Single mutations in a minibinder against a COQ10 START domain protein

The target was a coenzyme Q-binding protein COQ10 START domain-containing protein from the Patescibacteria group.

Target sequence: MKDITLRAKWLIKAPLTEVFNIMTDFEKWPLYFPKVAESIQVIKREGNNLEMEAIVKSFSQKFPVKMKFQILPGKGYISDNESPKFGTSGHEELLLSEDPLGTIIDYTYQVAIHKCWLRIVARPLIGWFSMKYWQKAVIDELRKRLEK

Starting binder, a 73-residue minibinder: QYLNSAEIYDLIIKYYKKAIKAFPDHADEISDIMKSVKEFYKEDDEDDTIEIVDDGDKTTVYFYPPGDNFSFN

Predicted starting complex, target first:
Amino acid sequence: MKDITLRAKWLIKAPLTEVFNIMTDFEKWPLYFPKVAESIQVIKREGNNLEMEAIVKSFSQKFPVKMKFQILPGKGYISDNESPKFGTSGHEELLLSEDPLGTIIDYTYQVAIHKCWLRIVARPLIGWFSMKYWQKAVIDELRKRLEK
Amino acid sequence: QYLNSAEIYDLIIKYYKKAIKAFPDHADEISDIMKSVKEFYKEDDEDDTIEIVDDGDKTTVYFYPPGDNFSFN
């Protein structure tokens, strides 16, 4: 299976604990990041491992997603998700590190597209569009809350 | 291979026009996606760069927003 890996880094001018708390407060993501999620519901919670169902927003569409998150205390999170509508699965890692000016977000997203025709159509979108959208929907909103 | 936002946009539009011909049963869906891309690009003023590294079986896309000069190696 041919995977596409997306990589980005952002500097947030805020303490790591503040970035971590917002980024792992998943049930409030519809409040923090209204362009990403309409609703999130935690279905199962076992320590730092969460199973969640969400109505997410992407491509001017809303669709259900099943997600499994693992909180890495003080470091970030990893997640696995499936989108039945697009026939895709994804693995996400959001890792935080300290910087003299704040916090570096080191973001990795690996996506597998299971439908042949969709793989051809979605491949260019997954690179530029998804990262640009995620930056506007998450990073820009995070900066508004935490940076002066 | 480095591409700026305008190069990425042109590549995506050219790609979808070919995809409509290759998958006529999905042409309406592909046309709707292409419309969404055009609308998104029209609203976007930033000049990002992406770097695409393809080694045959894996493709990695690095996203470089303006103003950040991070390295991945």
């Amino acid at each position: 299976m041919k995977d596409i890996t997306l990589r980005a880094k952002w500097l947030i001018k805020a303490p790591l604990t503040e970035v971590f708390n917002i980024m792992t407060d998943f049930e409030k993501w519809p409040l923090y990041f209204p362009k990403v999620a309409e609703s999130i519901q935690v279905i199962k919670r076992e320590g730092n491992n969460l199973e969640m169902e969400a109505i997410v927003k992407s491509f001017s569409q809303k669709f259900p997603v099943k997600m499994k998150f693992q909180i890495l205390p003080g470091k970030g999170y990893i997640s696995d998700n499936e989108s039945p509508k697009f026939g895709t699965s994804g693995h996400e890692e959001l890792l935080l590190s300290e910087d003299p000016l704040g916090t570096i977000i080191d973001y990795t997203y690996q996506v597998a597209i299971h439908k042949c025709w969709l793989r051809i159509v979605a491949r260019p979108l997954i690179g530029w569009f998804s990262m640009k959208y995620w930056q506007k929907a998450v990073i820009d909103e995070l900066r508004k809350r935490l940076e002066k | 291979q480095y591409l700026n936002s305008a190069e990425i946009y042109d590549l995506i539009i050219k790609y979808y026009k070919k995809a409509i011909k290759a998958f006529p049963d999905h042409a309406d869906e592909i046309s709707d996606i292409m419309k969404s891309v055009k609308e998104f690009y029209k609203e976007d003023d930033e000049d990002d760069t992406i770097e695409i590294v393809d080694d045959g079986d894996k493709t990695t896309v690095y996203f470089y927003p303006p103003g950040d000069n991070f390295s991945f190696n």

All structures and binding outcomes described here were computed predictions, not experimental measurements.

The first design, H26D, was flagged for a gain in predicted affinity over the starting binder. In the loop between the binder's helices, aspartate lay against target W117 just as histidine had, so the contact itself did not explain the gain. Binder L11, A19 and F23 newly met target P124, I120 and C116, respectively, while binder Y15 lost a hydrogen bond to the target I120 backbone. The benefit may have come from this resettling of the first helix and loop. H26D was carried forward as the incumbent.

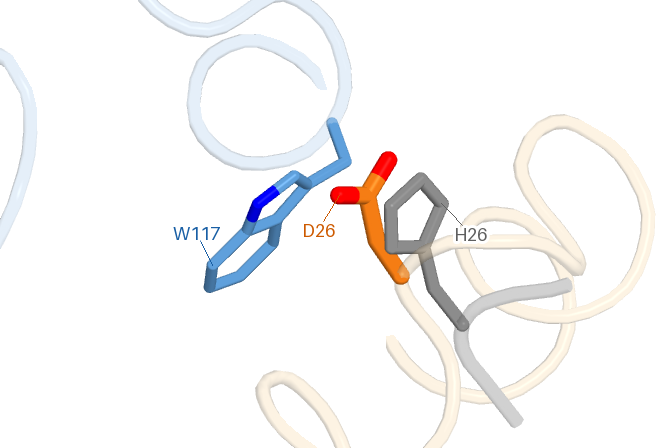
H26D beside target W117, with the old side chain in gray, the new one in orange and target residues in blue. Dashes in these pictures mark polar contacts in a single prediction; the description keeps to bonds found in a majority of the models.

With D68E, predicted affinity stayed where it was. The longer loop side chain kept the salt bridge to target R143, reached target W10 and formed a hydrogen bond to the target L11 backbone. These additions brought no evident benefit, suggesting that either acid served here, and the incumbent was retained.

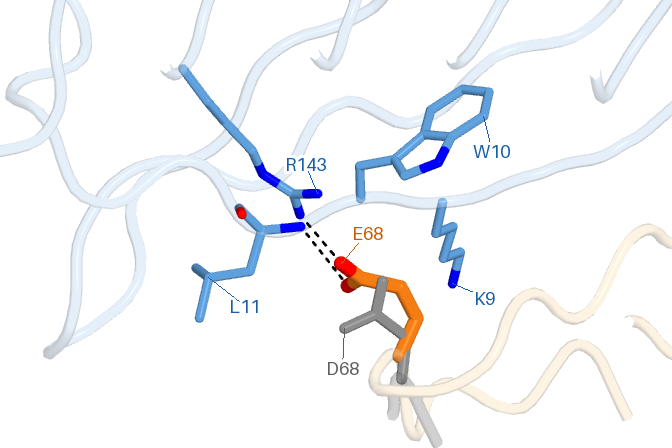
D68E with target K9, W10, L11 and R143.

When F23H was introduced, binding was expected to stay level with the incumbent. In the loop after the binder's first helix, phenylalanine had rested against target C116, W117 and I120, and histidine kept all but I120. A smaller, more polar ring appeared sufficient, but the mutation was not adopted.

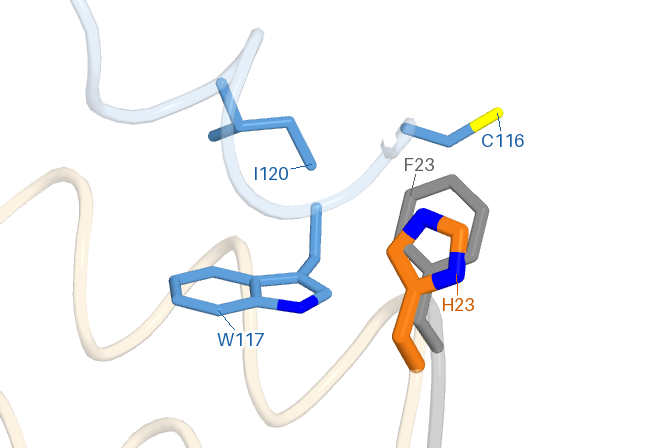
F23H with target C116, W117 and I120.

I33V was predicted to be binding-neutral. Shortening this side chain in the binder's second helix preserved contact with target F59 and W117 but gave up target F86, while binder E29 gained a hydrogen bond to target W117. Valine apparently supplied enough hydrophobic surface for this aromatic patch. The incumbent was unchanged.

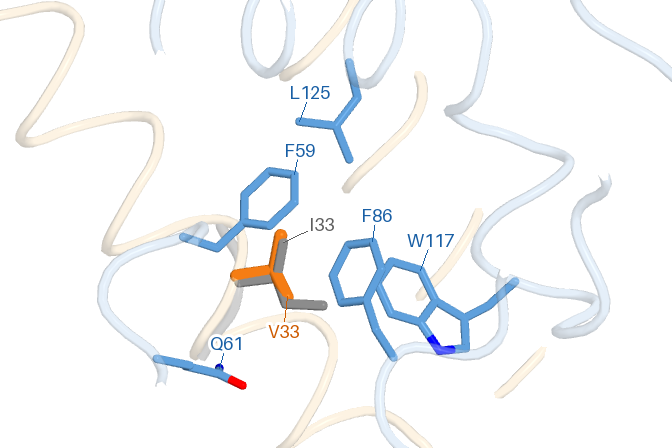
I33V with target F59, Q61, F86, W117 and L125.

The Y15D variant was predicted to bind the target better than the incumbent. Tyrosine in the binder's first helix had covered target I120, V121 and P124, whereas aspartate touched only V121 and P124. A charge is not an obvious match for these nonpolar residues, so removing bulk may have let the binder seat differently. Consistent with that, binder I12 moved from target L125 to W128, and binder T59 and V61 gained contact with target I4. Y15D joined H26D in the new incumbent.

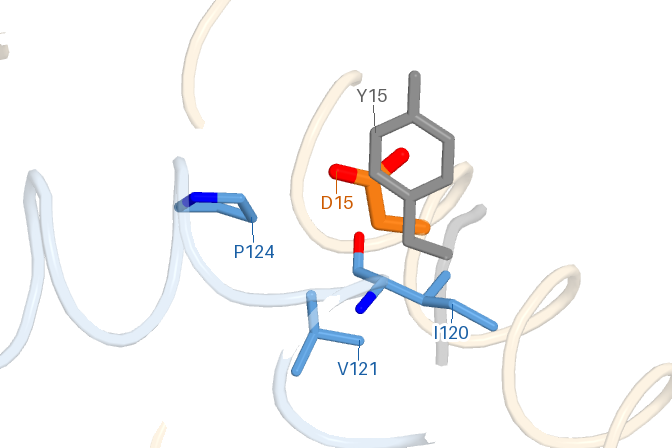
Y15D with target I120, V121 and P124.

Judged against this incumbent, V61I diminished predicted binding. V61, in the binder's third strand, formed backbone hydrogen bonds with target T5 and R7 while its side chain fitted against target I4 and G127. Isoleucine kept these and reached target L6 and R123, but binder T59 lost target I4 and binder F63 lost target W128. The extra bulk probably disturbed a close fit between the target's strand and helix, and the design was set aside.

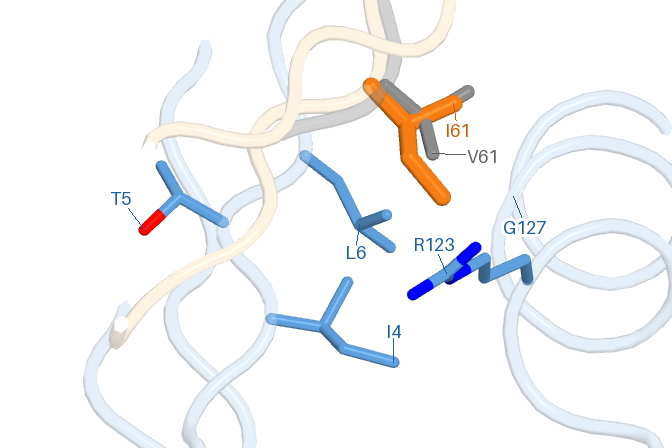
V61I with target I4, T5, L6, R123 and G127.

F40L was flagged for a loss of predicted affinity and was rejected. From the binder's second helix, phenylalanine had spanned target W128, F129, K132, Y133 and K136. Leucine no longer reached W128 or Y133, suggesting that this aromatic stretch of target helix needed a broad ring as well as hydrophobicity.

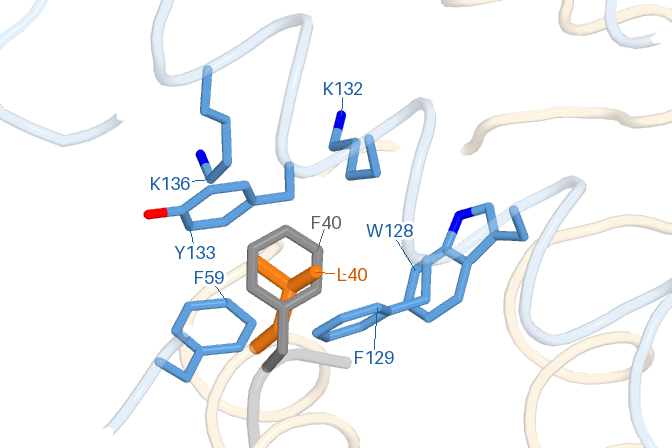
F40L with target F59, W128, F129, K132, Y133 and K136.

With D48A, predicted affinity fell. The binder's loop aspartate had formed a salt bridge with target K132 and a hydrogen bond with target W128. Alanine could make neither and only grazed both residues. A new hydrogen bond from binder S5 to target W128 apparently did not compensate, so D48 was kept.

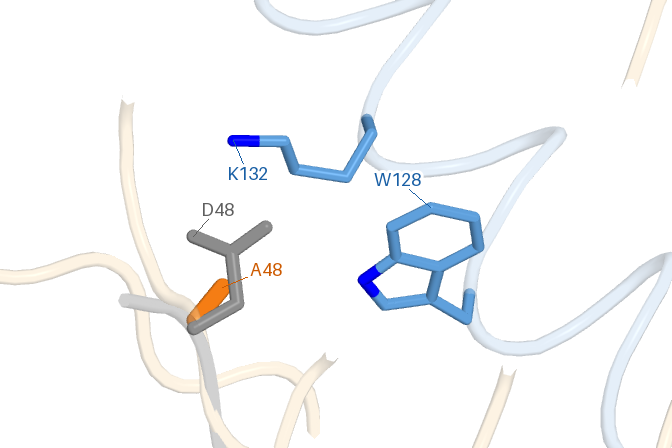
D48A with target W128 and K132.

When F63I was introduced, binding was expected to decrease sharply relative to the incumbent. The phenylalanine, in the binder's third strand, had lodged among target A8, W10, W128, M131, K132 and Q135. Isoleucine preserved the backbone pairing with target R7 but otherwise touched only A8 and M131. It probably left much of the pocket between the target's strand and helix unfilled, and it was discarded.

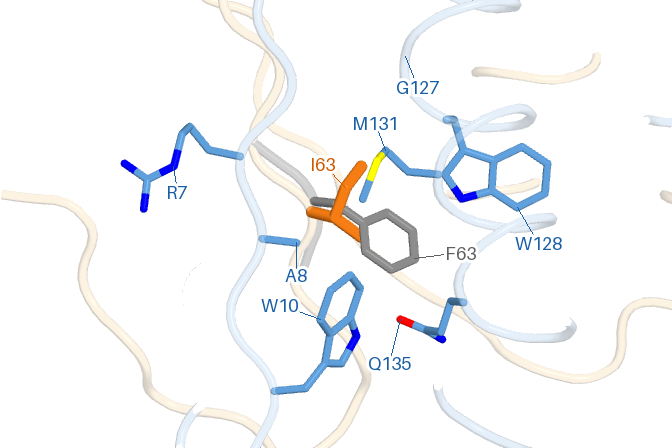
F63I with target R7, A8, W10, G127, W128, M131 and Q135.

A22L was a loss for predicted binding. Alanine in the binder's first helix had only brushed target I120, and the larger leucine came to no closer engagement. Distant contacts lapsed, including those of binder T59 and V61 with target I4 and the salt bridge from binder D68 to target R143. Nothing at the mutated site explained this, and the incumbent stood.

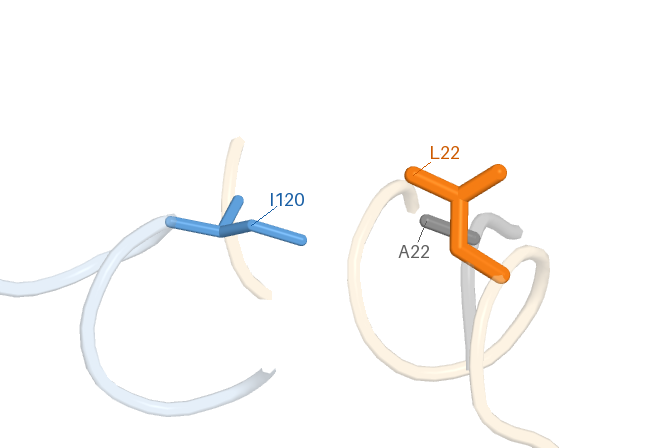
A22L beside target I120.

The V61Q variant was predicted to bind far worse than the incumbent. Glutamine preserved valine's strand pairing and contacts, reached target L6, and added hydrogen bonds to the backbone of target R123 and G127. However, binder I12 and F63 both lost target W128. As with isoleucine, a larger residue seemed to displace neighboring packing, and an amide in this largely nonpolar space may have added a desolvation cost. Valine was retained.

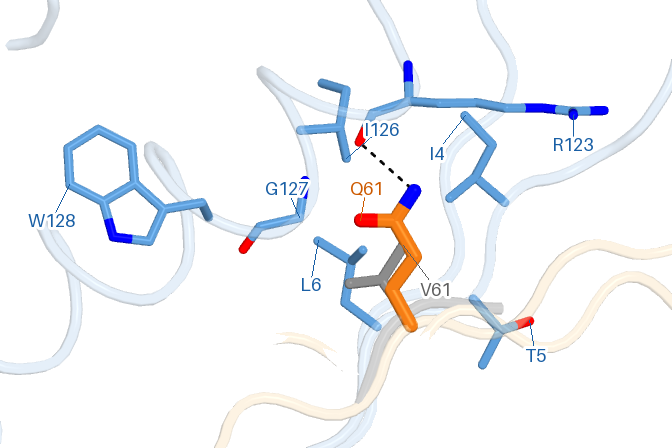
V61Q with target I4, T5, L6, R123, I126, G127 and W128.

Judged against the incumbent, I8L conferred essentially no change in predicted binding. Either isomer rested on target W128 from the binder's first helix. Binder S5 and Y9 gained contact with that tryptophan while binder F40 lost it, changes that may have offset one another. The mutation was not carried forward.

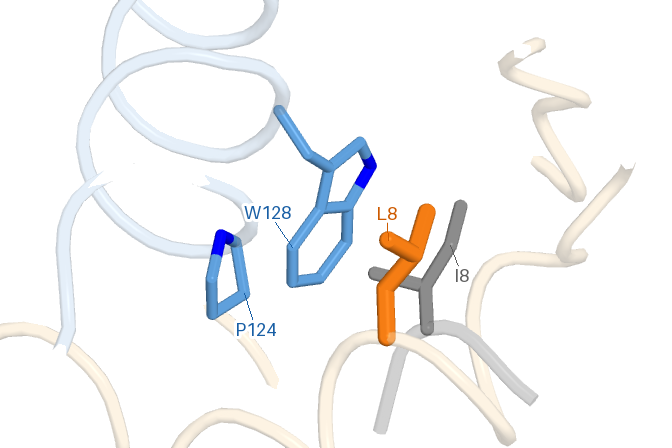
I8L with target P124 and W128.

F70Y was flagged for lower predicted affinity. In the binder's C-terminal loop, phenylalanine had lain across target K9, W10, L11 and I104, and tyrosine kept all but W10. Accommodating the hydroxyl on this mostly nonpolar surface may have shifted the ring, and the design was dropped.

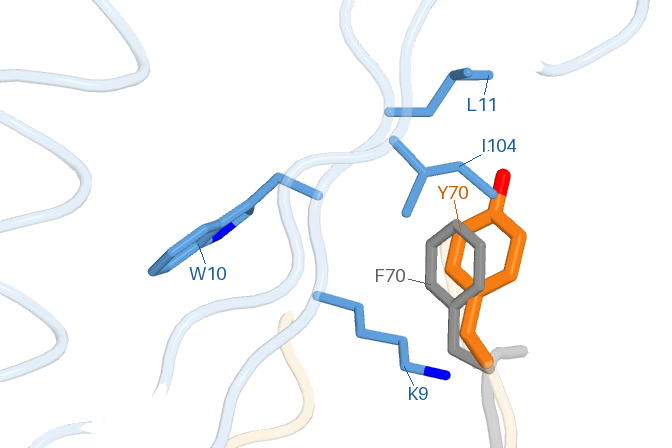
F70Y with target K9, W10, L11 and I104.

With F63L, predicted affinity fell steeply. Leucine kept the backbone pairing with target R7 and contact with target M131 and K132, but lost target A8, W10, W128 and Q135. Binder D48 also lost its hydrogen bond to target W128. Both aliphatic replacements had thus lost the tryptophans and Q135, implying that the pocket needed the reach and flat face of a ring. F63 remained.

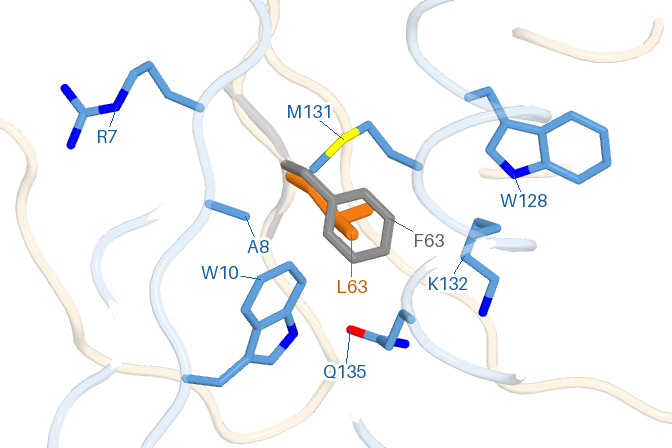
F63L with target R7, A8, W10, W128, M131, K132 and Q135.

When D57N was introduced, binding was expected to decrease relative to the incumbent. The aspartate, in the loop before the binder's third strand, had made backbone hydrogen bonds with target K2 and D3, whereas asparagine held no persistent contact. Because these were backbone bonds, the effect was presumably indirect, through loop shape or weaker attraction to target K2. The mutation was rejected.

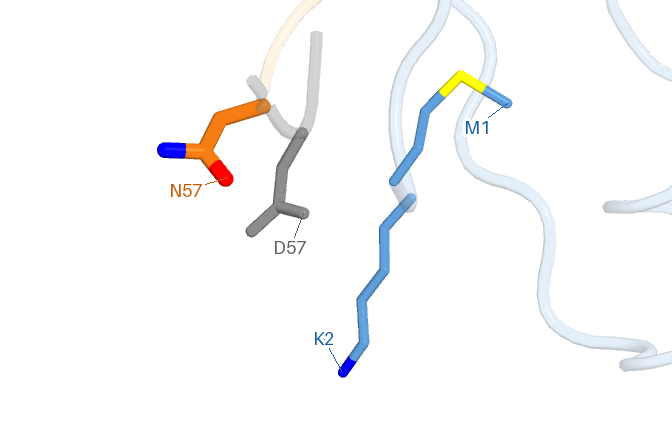
D57N with target M1 and K2.

E29D was a predicted loss for binding. From the binder's second helix, glutamate had formed a salt bridge with target K115 and lain along target W117. Aspartate lost the bridge and hardly met the ring. The charge was the same, so shorter reach was the likely cause, and E29 was kept.

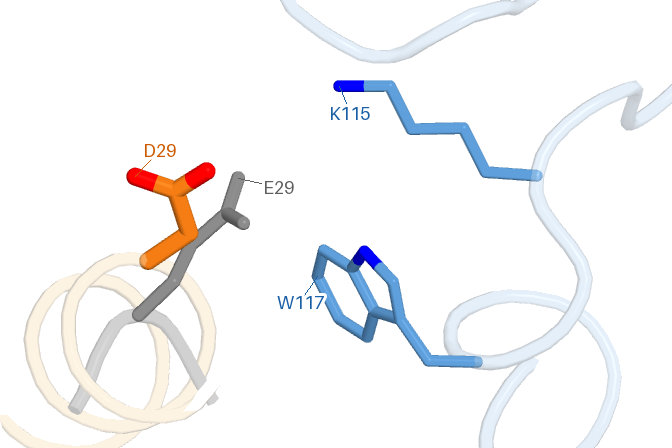
E29D with target K115 and W117.

The L11I variant was predicted to bind the target less well. Both side chains touched target P124 from the binder's first helix, so the local contact offered no explanation. Binder Y16 and A19 gained contacts, while binder T59 and V61 lost target I4. Beta branching may have altered how the helix sat, and the incumbent was retained.

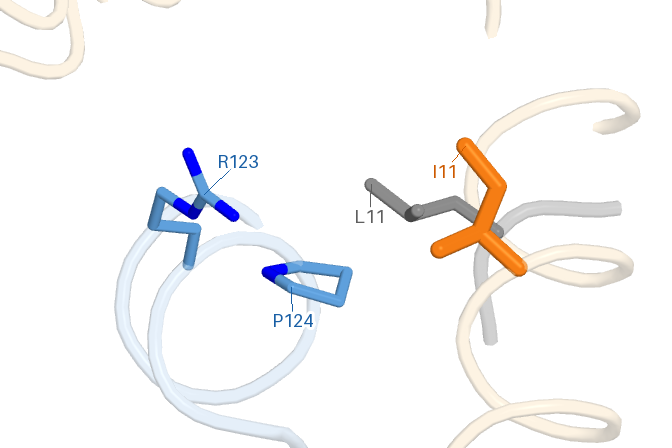
L11I with target R123 and P124.

Judged against the incumbent, Y62S weakened predicted binding. In the binder's third strand, tyrosine had lain against target R7. Serine formed a hydrogen bond with it instead, and binder T60 moved into contact with it. These seemed a poor substitute for an aromatic face beside the arginine, and serine also favors strands less than tyrosine does. The design was not adopted.

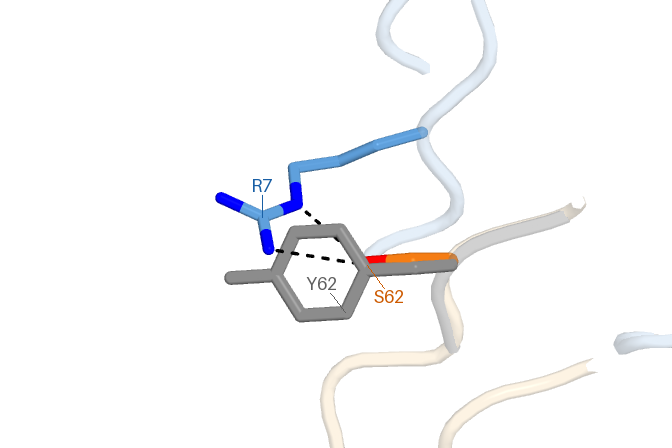
Y62S beside target R7.

P65E was flagged as leaving predicted affinity about the same. The binder's loop proline had only skimmed target W10 and Q135, whereas glutamate formed a salt bridge with target R143. Binder F63 lost target A8 and W10, however, and binder D48 lost its hydrogen bond to target W128, which may have canceled any benefit. The incumbent stood.

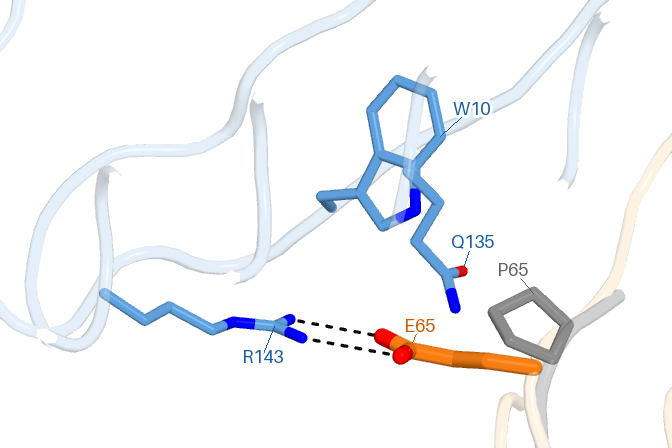
P65E with target W10, Q135 and R143.

The best design overall carried Y15D and H26D. It was predicted to bind far better than the starting binder, with a confidently modeled interface.

Final binder: QYLNSAEIYDLIIKDYKKAIKAFPDDADEISDIMKSVKEFYKEDDEDDTIEIVDDGDKTTVYFYPPGDNFSFN

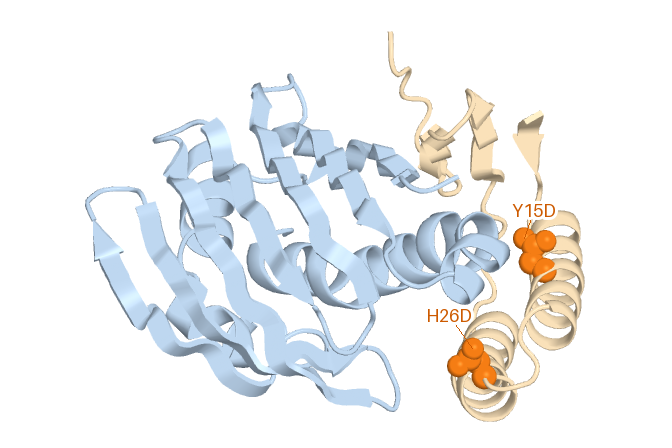
The final complex, with the target in pale blue, the binder in pale orange and the side chains that differ from the start as orange spheres.

Taken together, the predictions favored a binder that paired its third strand with the target's N-terminal strand while covering the target's helical surface from W117 to K136. The strongest preferences were for phenylalanine at binder position 63, filling the pocket beside target W10 and W128, and for a compact valine at 61, against target I4 and G127. Aromatic side chains were also preferred at binder positions 40, 62 and 70, with phenylalanine ahead of tyrosine at 70. Acids were favored at binder D48, facing target W128 and K132, at E29, long enough to reach target K115, and at D57, beside the target's N terminus. Aspartate was preferred to the original rings at binder positions 15 and 26, probably for indirect reasons, while positions 8, 23, 33, 65 and 68 tolerated the replacement tried at each.

The predictions argued against aliphatic replacements for binder F40 or F63, larger or polar residues at 61, added bulk at 22, isoleucine at 11, and removing or shortening the acids at 29, 48 and 57. New hydrogen bonds or salt bridges did not by themselves improve predicted binding, and the models favored preserving the existing aromatic packing over adding them.